Side-chain swaps in a minibinder against a YolD-like protein

The target is a YolD-like protein from Bacillaceae.

Target sequence: MFEPKPVFTTKPVQSQIMPEIIKGMLDSIMDMKRVTKVDYLQTFDISISSNGKNTYINHSQEEPHFRKQLTLTNVNNTFKGTVFIIDDSKTITVMLAEEY

Starting binder sequence: QSIKYFILDPDEDAQEYPDEDYYRAYAKDVDLNRFVVFNIAVKDGKMVDVESEDDPEAVKKAVEILNKWLAELNQ

Modelled complex:
């Protein structure tokens, strides 16, 4: 799971989520892969600090259970919501949770 | 090779031919510690056009690698 292969974004993701956030999510999966088995579905809850300067990314998978938080500073992000990153064997897809 | 992944964003504004798919590609180059950015057109799983304002040598490297990855998808 999450071997080197192309990562495609959906149109809603392209229009709402900056590449720097997608980079943070992909790097988080690669870091998790070094310490645990990675599942096909990776979940990201994205929020913004009250002063707007920080983006919080809560990365989780269900099995094996794993959670971690990432903080990105000064990235000019306006997106809040849940993102899925899914490996279907051929490609990796980044989509909003509502698209699943 | 130094490319860690490619992010392929759909690029609807670039749409020209109905049988081609258009993307803005972001290649994460760990040696450069940045994205190499270029626009591509894909037809029948093959890259048929590339445009970029990024460094030509970095783009050439990223394009060669992406071309290999796309060819592997069509296997």

Every structure and binding outcome here is a computational prediction, and none comes from an assay.

Round 1 tries Leu8Tyr in the binder's first strand. With it installed, the design is predicted to be a far inferior binder to the starting one. Leu8 pairs its backbone with target Val7 and Thr9 and rests against target Phe8, whereas the tyrosine variant cannot be placed reliably on the target. The larger, more polar ring may not fit where the strands meet, so the starting sequence remains the working design.

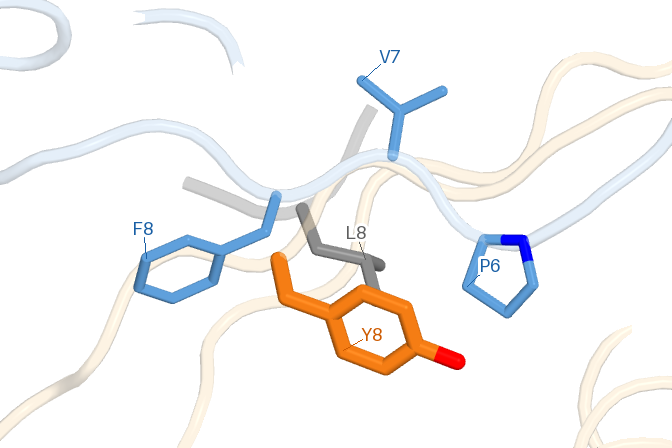
Leu8Tyr, with the old side chain in gray, the new one in orange, and target Pro6, Val7 and Phe8 in blue. The close-ups each come from a single predicted structure, whose polar contacts are dashed; a bond that most other predictions lack is treated as absent in the text.

Round 2 tries Trp69Ile in the binder's helix. Against the target, this variant is predicted to perform far worse than the working design. Trp69 lies across target Pro4, Lys5 and Pro6, and with isoleucine no convincing complex emerges. Aromatic faces generally suit proline rings, but the cause could also be isoleucine's branched shape sitting badly in this helix.

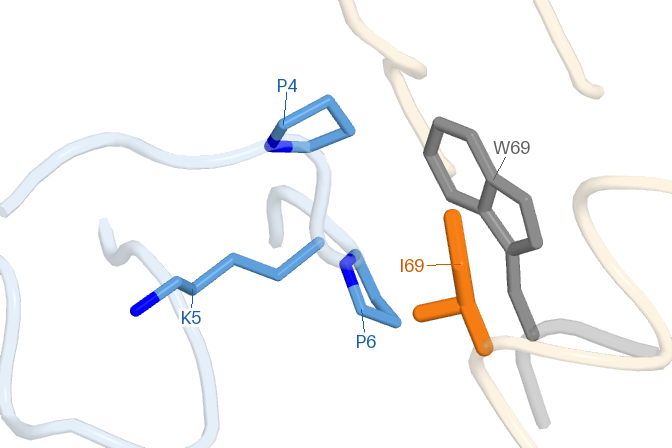
Trp69Ile beside target Pro4, Lys5 and Pro6.

Round 3 tries Leu73Glu, a turn further along the helix. The variant is one to drop, as it is expected to bind worse. Leu73 touches target Pro6, Lys90 and Thr91 and makes a backbone hydrogen bond to Lys90. Glutamate lies against target Lys5 and Lys90 without forming a salt bridge to either, while binder Leu8 picks up target Pro6. Bringing a charge into the interface without pairing it is a plausible cost.

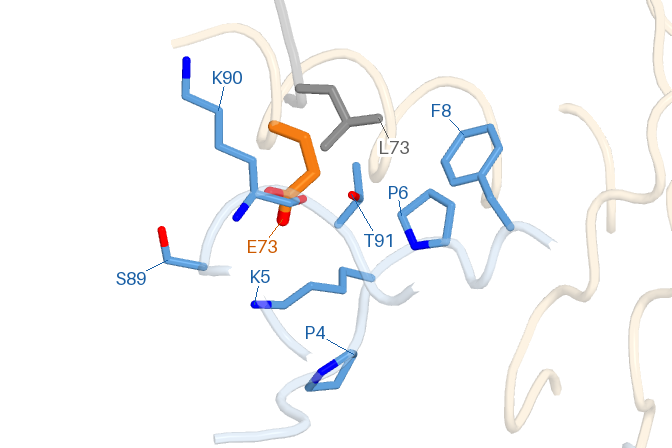
Leu73Glu among target residues including Lys5, Pro6, Lys90 and Thr91.

Round 4 tries Asp9Glu in the first strand. The predicted verdict is improved binding. Aspartate hydrogen-bonds to target Thr9 and touches target Gln14, while glutamate leans on both without that bond. Binder Leu8 also gives up a hydrogen bond to Thr9, though its strand pairing holds, and binder Pro10 loses contact with Thr9. The longer side chain may sit more comfortably, but the contacts do not clearly explain the gain. Glu9 enters the working design.

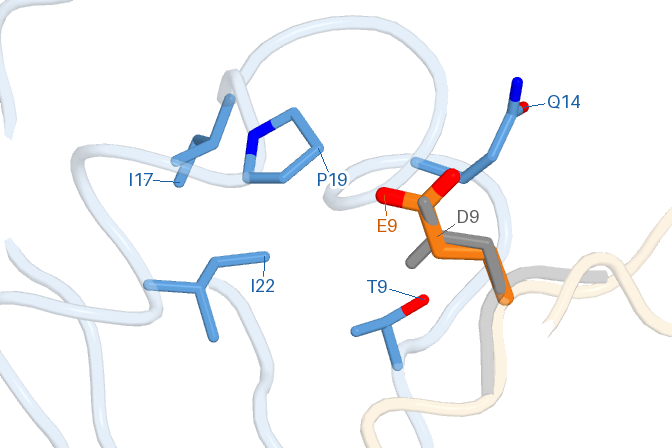
Asp9Glu with target Thr9, Gln14, Ile17, Pro19 and Ile22.

Round 5 tries Leu73Ala. With this swap installed, the design is modelled as an equivalent binder. Alanine only grazes target Pro6, Lys90 and Thr91, where leucine sits snugly, and binder Lys4 gains contact with target Met30. Leucine's packing therefore seems to add little, which suggests that the trouble with glutamate comes from what it introduces. The working design keeps Leu73.

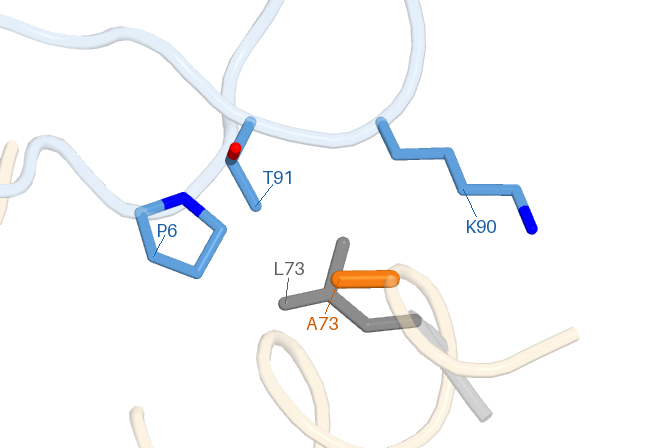
Leu73Ala next to target Pro6, Lys90 and Thr91.

Round 6 tries Ile7Lys in the first strand. Against the target, the variant is computed to perform far worse than the working design. Ile7 nestles against Ile22 and Leu26 on the target's helix, and the lysine variant finds no dependable binding position. A charged amine is probably costly to bury against such a hydrophobic patch.

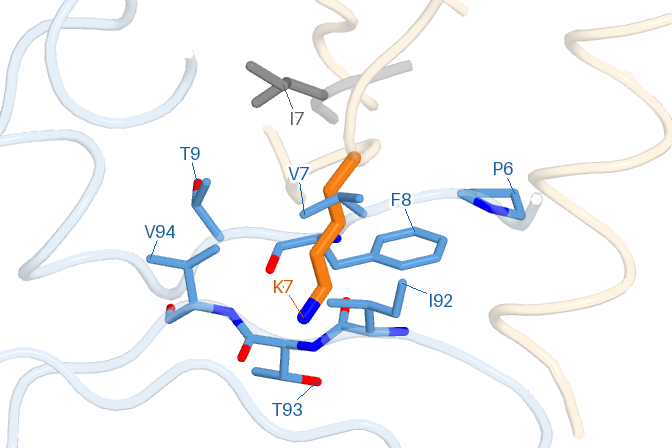
Ile7Lys laid onto the earlier design's pose, with target Pro6 to Thr9 and Ile92 to Val94.

Round 7 tries Phe6Tyr, also in the first strand. This variant is a drop, with much worse predicted binding. Phe6 engages the target only through backbone pairing with Val7, yet an added hydroxyl leaves the whole complex uncertain. The interface contacts do not account for this, though the ring might support the binder's own fold in a place that cannot take a polar group.

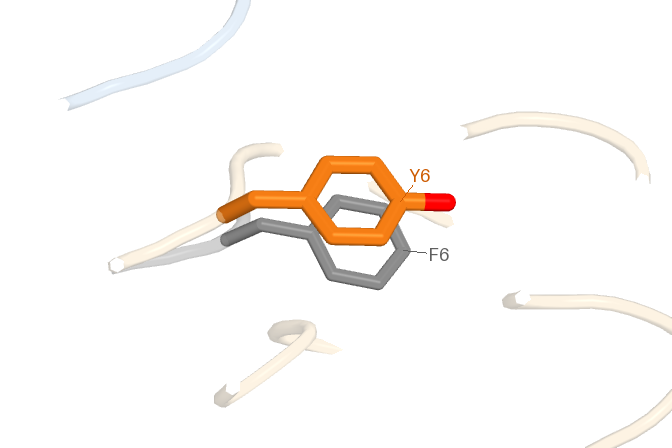
Phe6Tyr, with no target residue close enough to be drawn.

Round 8 tries Ile7Val. The computed verdict is worsened binding. Valine, shorter by a carbon, still reaches target Ile22 but no longer Leu26. Binder Tyr5 also loses target Lys23 and binder Phe35 loses target Pro19, although binder Lys4 gains target Met30. Taken with the lysine result, this suggests that position 7 needs both hydrophobic character and enough length to span the patch.

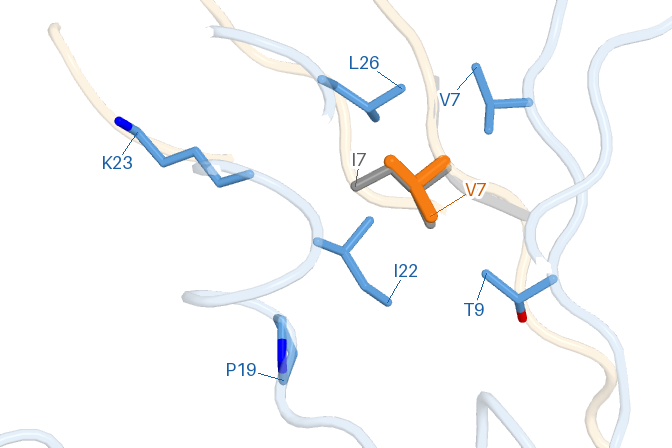
Ile7Val facing target residues including Pro19, Ile22, Lys23 and Leu26.

Round 9 tries Lys4Asn, early in the first strand. With asparagine installed, the design is expected to be a far inferior binder. Lys4 forms a salt bridge with Asp27 on the target's helix, and the variant has no trustworthy bound arrangement. The lost charge pair is one possible cause. Another is asparagine itself, which is short and generally a poor strand former.

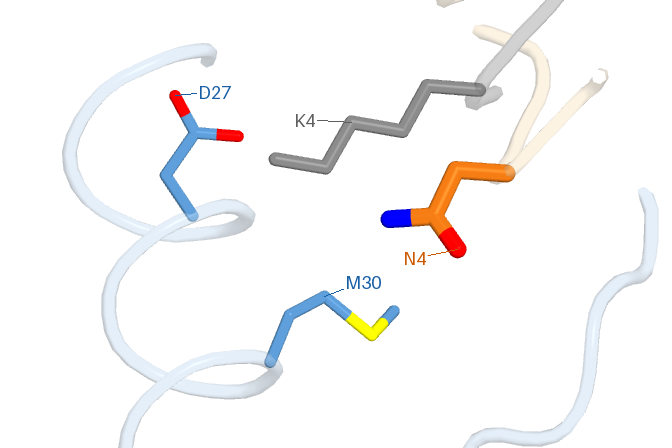
Lys4Asn near target Asp27 and Met30.

Round 10 tries Glu12Asp in the loop after the first strand. Against the target, this variant is predicted to outperform the working design. Glutamate merely lies alongside target Lys11, whereas aspartate keeps that contact and adds a salt bridge. Binder Lys4 also comes to touch target Met30. Since the charge is unchanged, the shorter side chain probably helps by placing its carboxylate where the lysine's amine can meet it. Asp12 is carried forward.

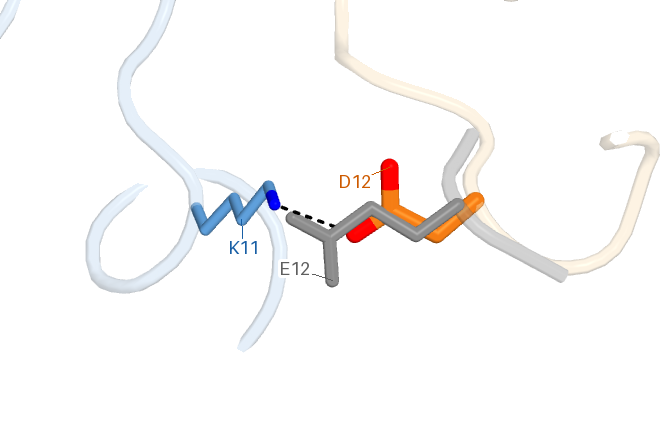
Glu12Asp beside target Lys11.

Round 11 tries Leu8Val. The variant is one to discard, as it is modelled to bind far worse. Leucine's backbone pairing with target Val7 and Thr9 and its contact with target Phe8 give way to a complex too uncertain to interpret. Valine normally suits strands, so reach or shape is the likelier problem. With both a smaller and a larger replacement faring badly, this site appears closely fitted to leucine.

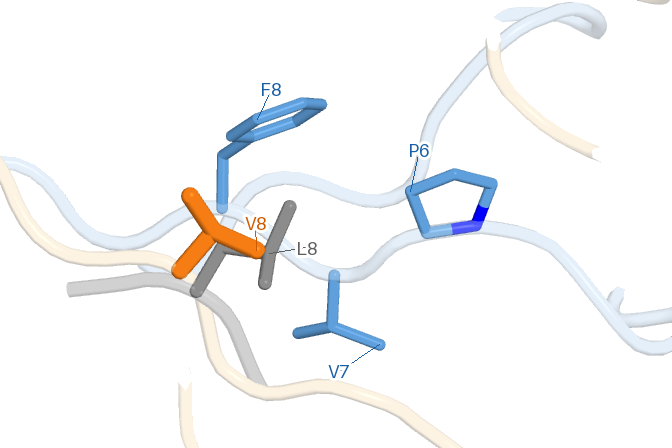
Leu8Val with target Pro6, Val7 and Phe8.

Round 12 tries Lys28Trp in the binder's second strand. The predicted verdict is greatly improved binding. Lys28 presses against target Lys23, putting positive charges close together. Tryptophan keeps the contact, removes the repulsion and offers a broad ring to the hydrocarbon stem of the target's lysine. Binder Tyr5 also settles against target Asp27 and gains hydrogen bonds to the backbone of target Leu26 and Asp27, while binder Lys4 lets go of target Met30. Charge relief and closer seating on the helix probably both contribute. Trp28 joins the working design.

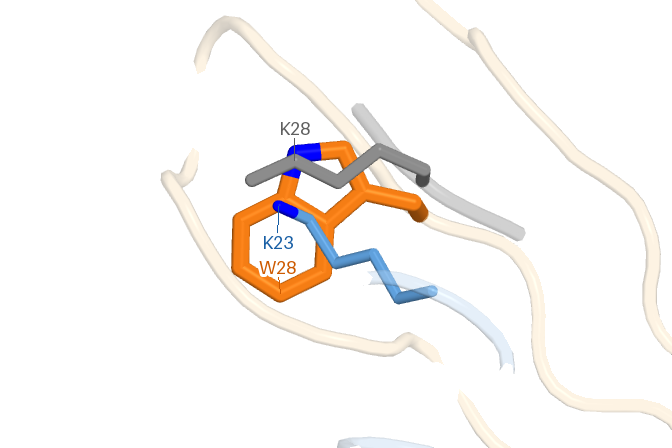
Lys28Trp next to target Lys23.

Round 13 tries Glu9Asn. With it installed, the design is predicted to be an equivalent binder. Glu9 at this stage touches only target Gln14, and asparagine keeps that contact while adding a hydrogen bond to target Thr9. A negative charge thus seems unnecessary here. The hydrogen bond does not explain the ranking either, since the less favored aspartate also makes it. Glu9 stays.

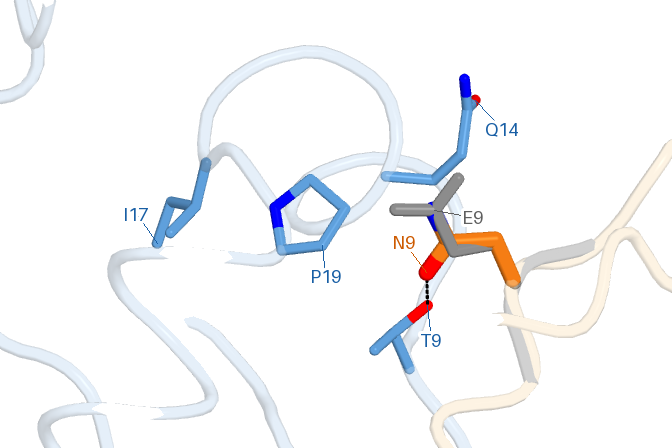
Glu9Asn with target Thr9, Gln14, Ile17 and Pro19.

Round 14 tries Phe35Met in the binder's third strand. Against the target, the variant is expected to perform on par with the working design. Phenylalanine covers target Pro19, Glu20 and Lys23. Methionine retains Pro19 and Lys23, and elsewhere binder Pro10 slips away from target Thr9. A flexible hydrophobic chain apparently serves about as well as the ring, and Phe35 is retained.

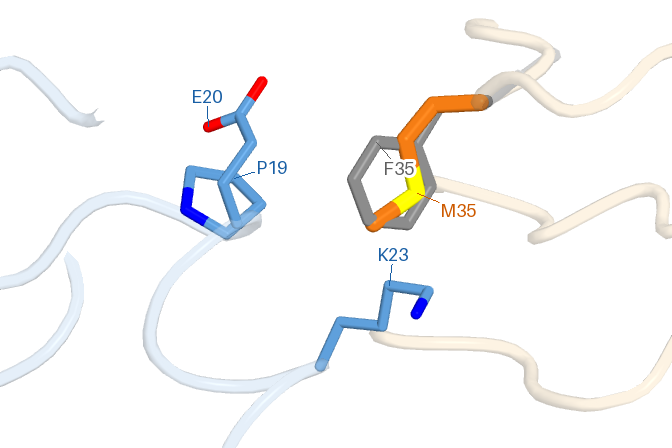
Phe35Met against target Pro19, Glu20 and Lys23.

Round 15 tries Trp69Ala. The variant brings no gain and no loss in predicted binding. Of target Pro4, Lys5 and Pro6, alanine reaches only Pro6. Binder Phe6 gains target Pro6, binder Leu73 trades target Lys90 for Phe8, and binder Pro10 loses target Thr9. The large ring is evidently dispensable in this design. Isoleucine's poor showing may reflect a branched shape less suited to a helix than alanine, or an earlier design with less support elsewhere. Trp69 remains.

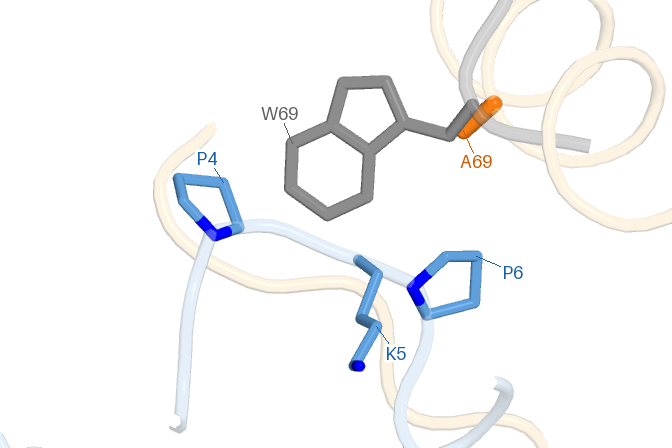
Trp69Ala beside target Pro4, Lys5 and Pro6.

Round 16 tries Lys4Gln. The computed verdict is steady binding. The salt bridge to target Asp27 disappears and glutamine only brushes that residue, so the charge pair does not look essential here. Glutamine is longer than asparagine and more at home in a strand, which may explain their different outcomes, though the working design has also changed between those rounds. Lys4 is kept.

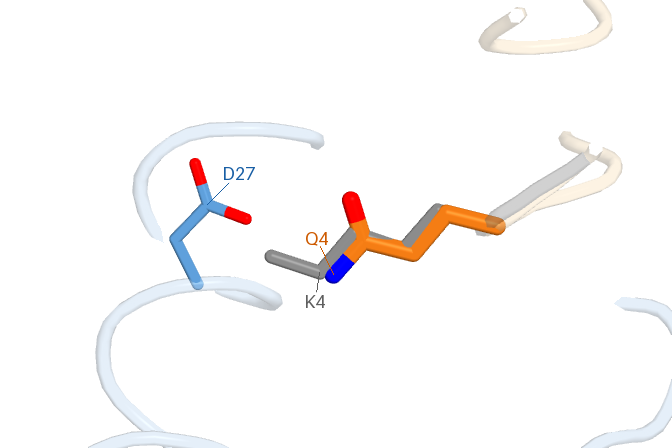
Lys4Gln near target Asp27.

The best design of the series is the one from round 12, carrying Asp9Glu, Glu12Asp and Lys28Trp. It is predicted to bind far better than the starting design, and its interface is modelled with confidence.

Final binder sequence: QSIKYFILEPDDDAQEYPDEDYYRAYAWDVDLNRFVVFNIAVKDGKMVDVESEDDPEAVKKAVEILNKWLAELNQ

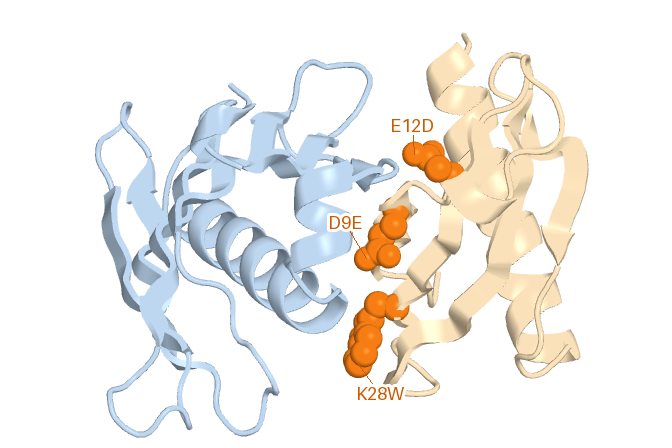
The whole final complex, with the target in pale blue, the binder in pale orange and the side chains that differ from the start as orange spheres.

The predictions favor a binder whose first strand pairs with target Val7 and Thr9 through the backbone of positions 6 and 8. This stretch tolerates none of the swaps tried. It does best with phenylalanine at 6, isoleucine at 7 to span target Ile22 and Leu26, and leucine at 8 against target Phe8. Binder Tyr5, Pro10, Tyr23 and Tyr26 also line the interface, but no swap tests them.

Around that strand, the predictions favor attention to the target's lysines: a short acidic side chain at binder position 12 to pair with Lys11, and an uncharged aromatic, here tryptophan, at 28 to lie against Lys23. Position 9 does better with glutamate than aspartate, and asparagine matches glutamate. There is latitude at 35 for methionine, at 69 and 73 for alanine and at 4 for glutamine, although each is tested only singly. The choices to avoid are a positive charge at 28, a charged or shortened side chain at 7, tyrosine at 6, tyrosine or valine at 8, asparagine at 4, isoleucine at 69 and glutamate at 73.